Side-chain swaps in a minibinder for an archaeal HEPN protein

The target is a HEPN domain-containing protein from Hadesarchaea archaeon.

Target sequence: MNLRECFEKGLLVKGRASEATVESTIRLAKHSIERAEGNFNMEYFDVAFTLAYQAMLHAARALLFRDGVKERSHACVVVYLKEKYRRNSRLIKYFNLLDSYRISRHEIVYRGGNIPREEASSVIEDAKDFLNTVENILKPQR

Starting binder sequence: SREERRARRRLRRELRRLYRKIRRLLPDAVDESQIDYYLDYAADDYGVFVVLLNFAYNRIPPGDRELAREVERLIDDMIEYLRRYGF

In silico complex, binder last:
Amino acid sequence: MNLRECFEKGLLVKGRASEATVESTIRLAKHSIERAEGNFNMEYFDVAFTLAYQAMLHAARALLFRDGVKERSHACVVVYLKEKYRRNSRLIKYFNLLDSYRISRHEIVYRGGNIPREEASSVIEDAKDFLNTVENILKPQR
Amino acid sequence: SREERRARRRLRRELRRLYRKIRRLLPDAVDESQIDYYLDYAADDYGVFVVLLNFAYNRIPPGDRELAREVERLIDDMIEYLRRYGF
């Protein structure tokens, strides 16, 4: 599915940008990382994985909300961001990770909830790095 | 779509019903009072709930077979929804 199809099917919708909404969405991303870390410390690695993915999604959504775009599909979030930031290889890497983790979380059940510690730790670290990168993008330019 | 919205409403109703039954089996991640907030704000991100339901499913006492079947069915229905509608 391409960007045009995302809008035509109503999976991305134009709306009003709001600085307060962007800020509250970043706070949700930070909260999800904290919850992911708490569950990681309890050795609930399947839960930690999913909450870290959610943090990445919220960070990506903040970029959409700054542009006045609201998603109705997680897949279309990735489509939008990969087109907008197509020349930024570091961001494209994180968008590919976000999409990979979106798909991987569907498969946790088939793995019996067996997520290795190292896999959960990697997703948490990616979420922290991605959130920091997004926050830098969102800073006002001088 | 109308079909997607109807599926979403059914899954949310089933999730609320079962969440109350399995609350003691759940990790400290998403409280029952937060279900609507997560689904409305995150465009019905049932992905987190699939994992939470699976966590609880693995901890259901062996004698409670009906609850286990209900939770397993909801997990399957949610996975189908996520795949079908691009979540």

All structures and outcomes here are computed predictions, and none has been tested in the lab.

What happens with P27M, in a binder loop? The predicted effect is strongly negative, so the starting design remains the baseline. Pro27 rests against the target's Tyr44 and Val47, whereas methionine finds no lasting partner. The next loop residues rearrange too, with Ala29 moving its backbone hydrogen bond from the target's Arg35 to Asn39. Proline's ring restricts the backbone, and a flexible side chain may not hold the loop in the same shape.

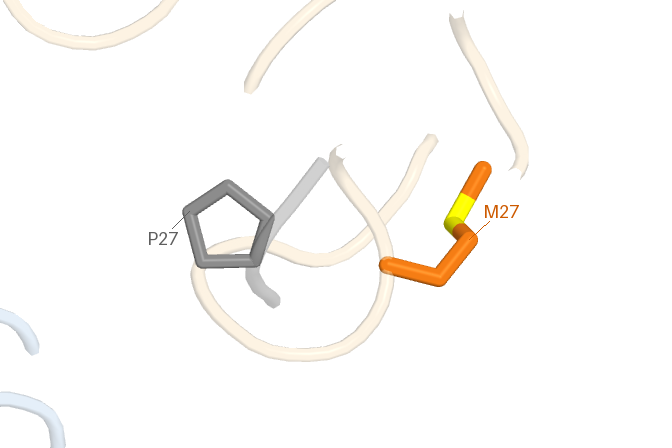
P27M, with the old binder laid onto the new pose and no target residue near enough to draw; close-ups show the old side chain in gray, the new one in orange and target residues in blue. Throughout, dashed lines are the polar contacts of just the one model drawn; the text goes by what most predictions agree on, which may be fewer bonds.

How does D28E, one step along the loop, fare? It is predicted to improve binding and becomes the baseline. Asp28 makes a backbone hydrogen bond to the target's Asn39, while Glu28, with the same charge and one more carbon, only brushes that residue. Far away, the binder's Arg83 gains contact with the target's His106. These contacts do not clearly explain the gain.

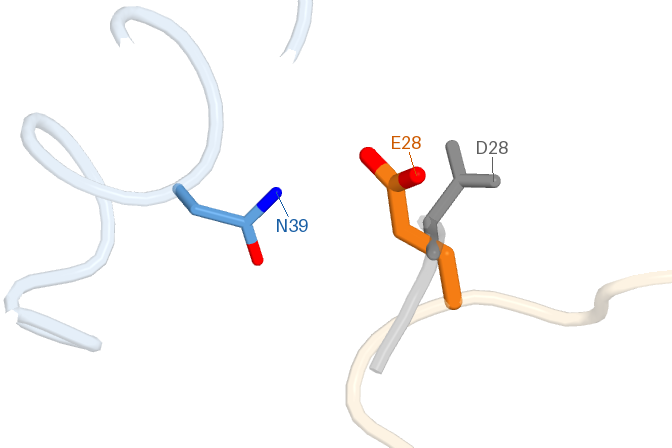
D28E beside the target's Asn39.

What about N54R, in the binder's third helix? This candidate is expected to be a much stronger binder, and Arg54 is carried forward. Asn54 simply lies against the target's Val109. Arginine hydrogen-bonds to the backbone of Ile108 and Val109 and touches Gly112, at the end of a target helix. Backbone carbonyls are often free at such helix ends, which probably suits a long, positively charged hydrogen-bond donor.

The pose also shifts. The binder's Glu28 now bonds through its backbone to the target's Asn39, and Ala29 settles against the target's Leu51, though the binder's Pro27 and Val51 give up some packing.

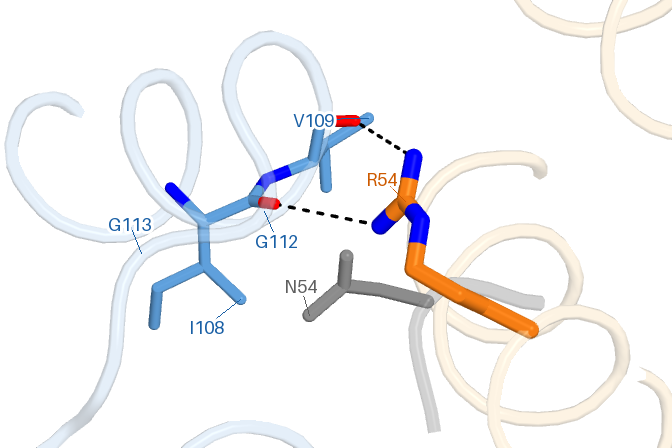
N54R with the target's Ile108, Val109, Gly112 and Gly113.

What does V51L do, a turn back along the same helix? It is predicted to impair binding severely, and the baseline keeps valine. The binder's Val51 sits against the target's Val47 and Thr50. With leucine, the complex has no reliable predicted arrangement, so new contacts cannot be read from it. Both residues are hydrophobic, which suggests that shape matters here: leucine is longer and branches farther from the backbone.

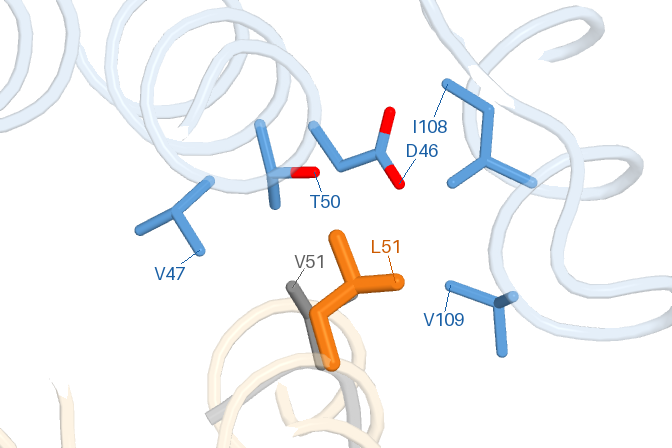
V51L with the target's Asp46, Val47, Thr50, Ile108 and Val109.

Back in the binder's loop, what comes of A29M? The predicted effect is sharply negative, and alanine stays. Ala29 touches the target's Leu51, while methionine lies against Arg35 and Gly38 instead. The binder also loses the bond from Glu28 to the target's Asn39, along with the packing of Tyr38 on Leu28 and Val48 on Gln54. The longer side chain seems to unseat the loop and disturb the helices nearby.

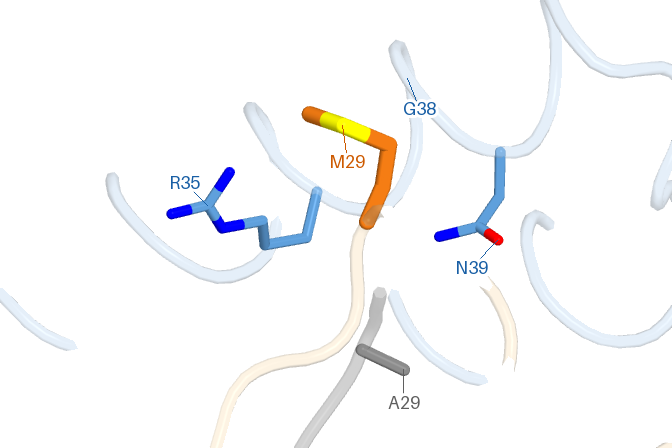
A29M near the target's Arg35, Gly38 and Asn39, with the old binder laid onto the new pose.

How does the third helix respond to G47D? The candidate is expected to be a far weaker binder and is dropped. The binder's Gly47 only grazes the target's Arg105 and Val109. Aspartate presses against both and forms a salt bridge with Arg105, but the binder's Asp44 loses its hydrogen bonds to the target's His74 and Arg105. A side chain here may crowd the helix against the target, at a cost the new charge pair does not repay.

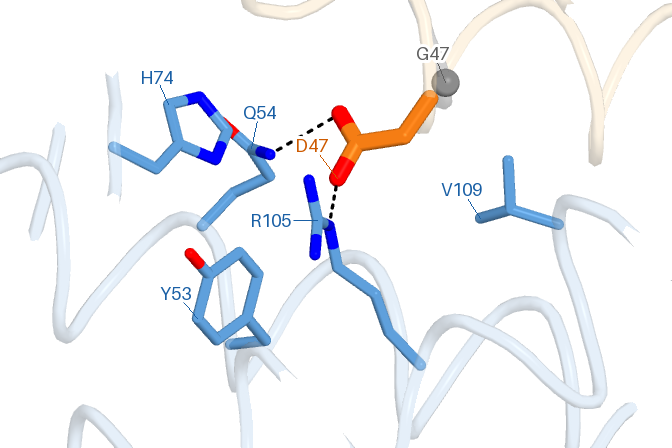
G47D with the target's Tyr53, Gln54, His74, Arg105 and Val109.

And F87D, at the binder's C-terminus? The predicted effect is positive, and Asp87 joins Glu28 and Arg54 in the baseline. By this stage Phe87 makes only glancing contact with the target, including Ser73, Arg102 and His106. Aspartate hydrogen-bonds to Ser73 and the backbone of Ala75, rests against Ala75, and forms a salt bridge with Arg102. A small carboxylate appears to suit these donors and this positive charge better than an aromatic ring does. Elsewhere, the binder's Asp45 gains a hydrogen bond to the target's Gln54, and its Val51 picks up Ile108 and Val109.

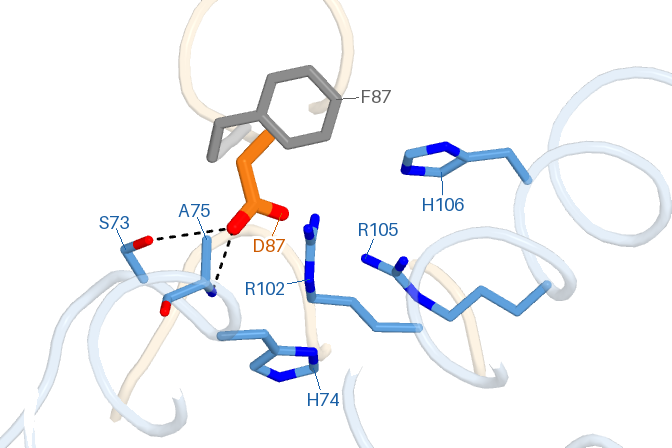
F87D with the target's Ser73, His74, Ala75, Arg102, Arg105 and His106.

What happens when the loop's proline is swapped by P27A? This is predicted to impair binding, so proline remains. Its contact with the target's Val47 disappears, and alanine just skims Arg35. The binder's Glu28 leaves Asn39 for the target's Arg35 and Tyr44, Ala29 comes off Leu51, and Asp31 loses its salt bridge with Arg35. As with methionine, the loop rearranges, which points to a role for the ring in both shape and packing.

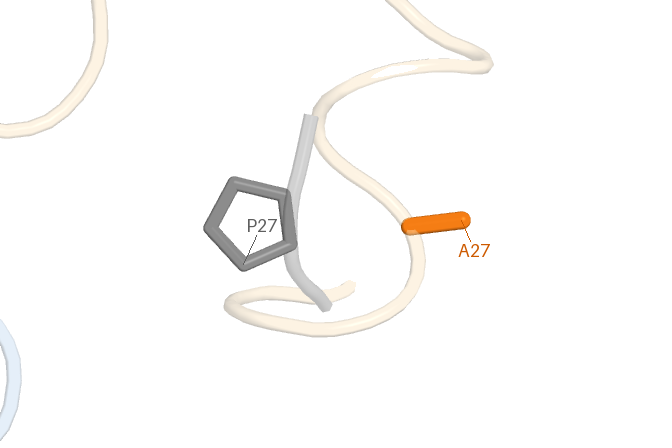
P27A, with the old binder laid onto the new pose and no target residue within drawing range.

How does a negative charge, introduced by A29E, play out? A much weaker binder is expected, and the baseline is unchanged. Glutamate gives up alanine's contact with the target's Leu51 and finds no consistent replacement, although Arg35 is in the neighborhood. The binder's Glu28 again lets go of Asn39, Asp31 parts from Arg35, and Tyr38 leaves Leu28. The resemblance to A29M suggests trouble with size, whatever the charge adds.

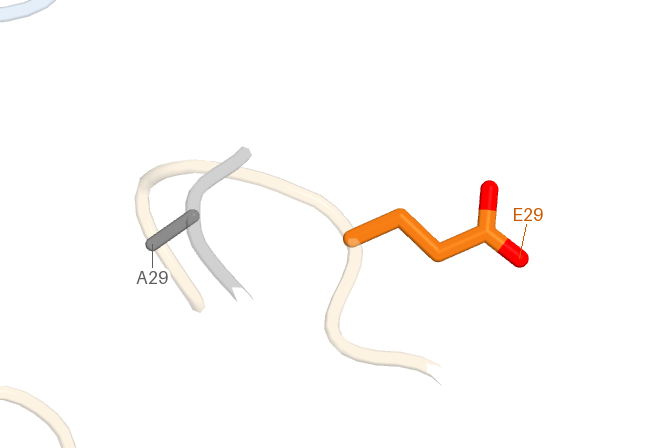
A29E, with the old binder laid onto the new pose and no target residue close enough to appear.

What about Y41M, in the binder loop before the third helix? Predicted binding is essentially unchanged, and the baseline retains tyrosine. Both side chains lie against the target's Arg61 and Phe65. Nearby, the binder's Tyr37 and Tyr38 gain interactions with the target's His58, while Tyr38 loses Leu28 and Asp45 loses its bond to Gln54. Methionine seems able to supply the nonpolar surface this spot uses, without a ring or hydroxyl.

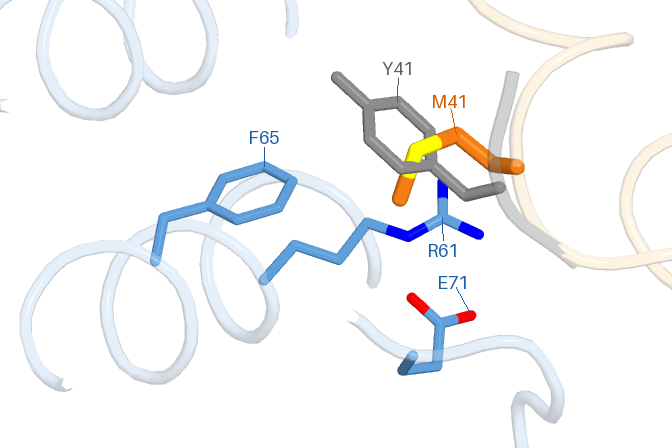
Y41M with the target's Arg61, Phe65 and Glu71.

What does the branched side chain of A29I do? The predicted effect is strongly negative, and the swap is discarded. Isoleucine keeps alanine's contact with the target's Leu51 and adds Asn39. Yet the binder's Glu28 loses its bond to Asn39, Tyr38 comes off Leu28, and Ala42 comes off Ser73. Touching Leu51 is evidently not enough, and the extra bulk probably displaces other parts of the binder.

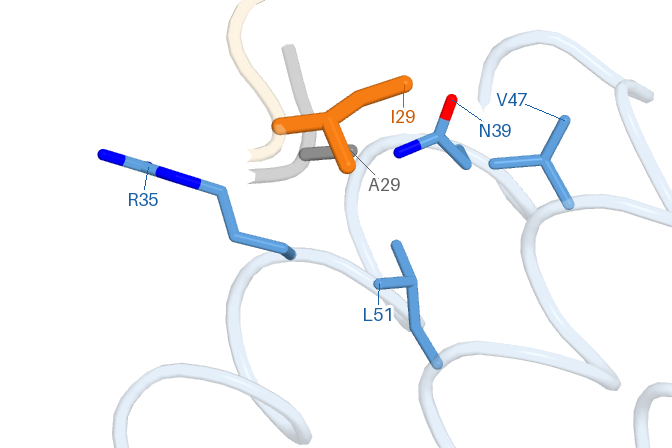
A29I with the target's Arg35, Asn39, Val47 and Leu51.

And an aromatic ring at that position, with A29W? This is predicted to impair binding greatly, so Ala29 stays. Tryptophan lies against the target's Arg35 and Asn39 instead of Leu51, and the binder's Tyr38 loses both Leu28 and His58. Methionine, glutamate, isoleucine and tryptophan differ in chemistry, but each breaks the Glu28 bond to Asn39 and the Tyr38 contact with Leu28. The simplest inference is that this position has room for very little.

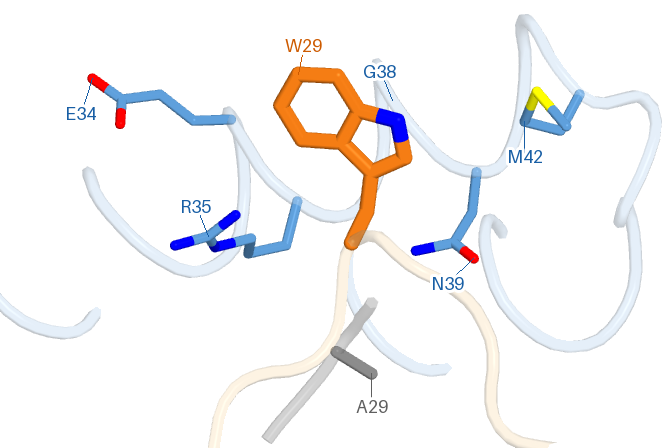
A29W near the target's Glu34, Arg35, Gly38, Asn39 and Met42, with the old binder laid onto the new pose.

What follows from D44S, near the start of the binder's third helix? The candidate is expected to bind about as well as the baseline, which keeps aspartate. Asp44 touches the target's His74, hydrogen-bonds to its backbone and forms a salt bridge with Arg105. Serine drops the backbone bond but still touches His74 and hydrogen-bonds to Arg105, while the binder's Asp87 gains contacts with Ser73 and Arg102. A small polar group seems sufficient here, even without a charge.

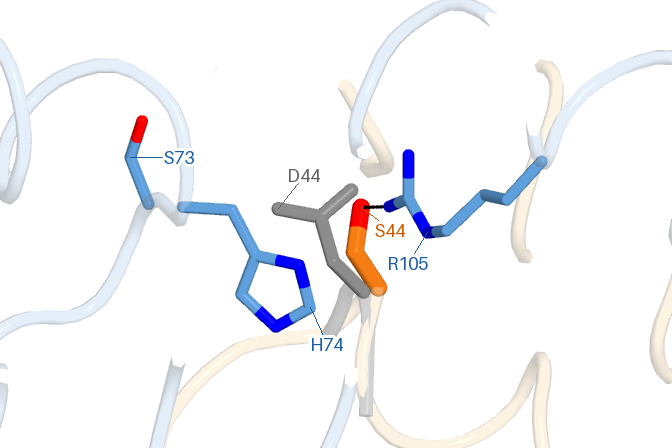
D44S with the target's Ser73, His74 and Arg105.

How does E28W fare in the binder's loop? The predicted effect is roughly neutral, and Glu28 is retained. Tryptophan preserves the backbone hydrogen bond to the target's Asn39 and adds packing against Arg35 and Gly38, with no evident benefit. A bond made through the backbone can survive a change of side chain, which may be why this position accepts bulk that its neighbor Ala29 does not.

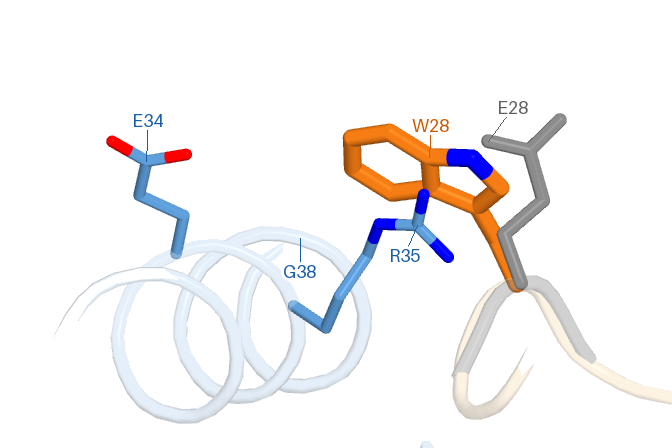
E28W with the target's Glu34, Arg35 and Gly38.

What does a hydrophobic swap, G47I, bring to the third helix? The candidate is expected to be a much weaker binder, and glycine stays. Where the binder's Gly47 hardly meets the target's Val109, isoleucine packs against Arg105, His106 and Val109. However, the binder's Ala42 loses Arg72 and Ser73, and Tyr38 loses His58. Charged and hydrophobic replacements both add local contacts while disrupting others, so glycine's value is probably the close approach it allows.

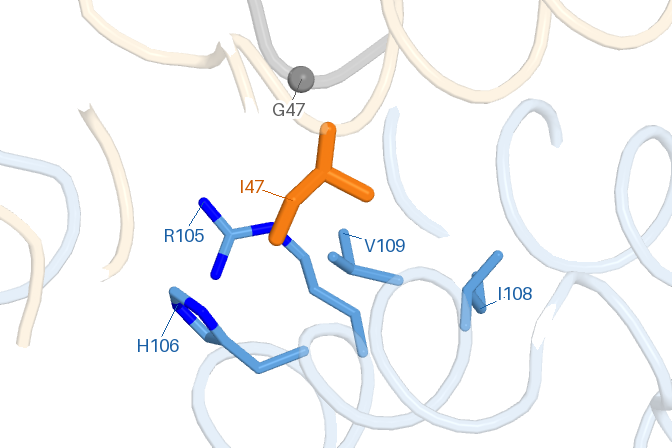
G47I with the target's Arg105, His106, Ile108 and Val109.

What happens with the shorter side chain of V51A? The predicted effect is heavily negative, and the baseline keeps valine. The binder's Val51 nestles among the target's Val47, Thr50, Ile108 and Val109, while alanine only brushes Asp46 and Val47. The binder's loop suffers as well, with Pro27, Glu28 and Ala29 losing their respective partners Val47, Asn39 and Leu51. Together with V51L, this suggests a site closely matched to valine's size and shape.

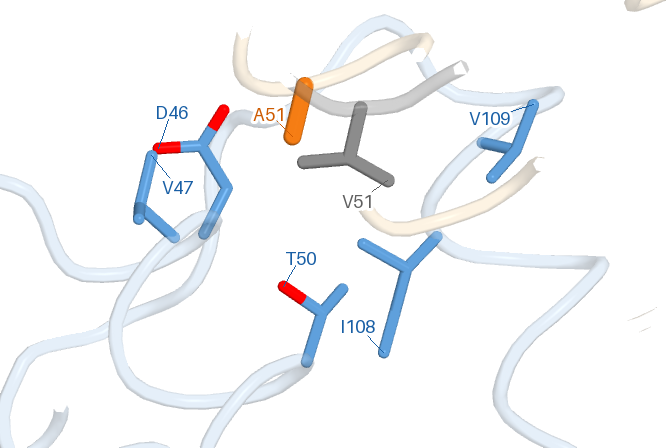
V51A with the target's Asp46, Val47, Thr50, Ile108 and Val109.

The best design overall carries D28E, N54R and F87D. It is expected to be a much stronger binder than the starting design, and its interface is predicted with confidence.

Final binder sequence: SREERRARRRLRRELRRLYRKIRRLLPEAVDESQIDYYLDYAADDYGVFVVLLRFAYNRIPPGDRELAREVERLIDDMIEYLRRYGD

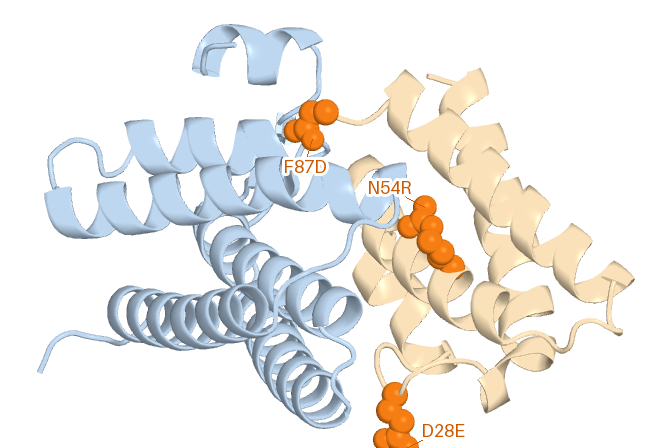
The final complex, with the target in pale blue, the binder in pale orange and the side chains that differ from the start as orange spheres.

For this target, the predictions favor a snug nonpolar center with well-placed polar groups around it. Binder position 51 does best with valine, set against the target's Val47, Thr50, Ile108 and Val109. Arginine at 54 reaches the backbone of the target's Ile108 and Val109, and aspartate at 87 meets its Ser73, Ala75 and Arg102. In the binder's loop, the predictions favor proline at 27 against the target's Val47 and alanine at 29 against Leu51, and in the third helix they favor glycine at 47.

Other binder positions look more forgiving. Glutamate or tryptophan serves at 28, tyrosine or methionine at 41 against the target's Arg61 and Phe65, and aspartate or serine at 44 beside His74 and Arg105. The binder's Tyr38 and Asp45 also engage the target around Gln54, though neither was swapped. The predictions argue against replacing Pro27, resizing Val51 or adding bulk at 29 or 47, where new local contacts tend to come at the expense of established ones.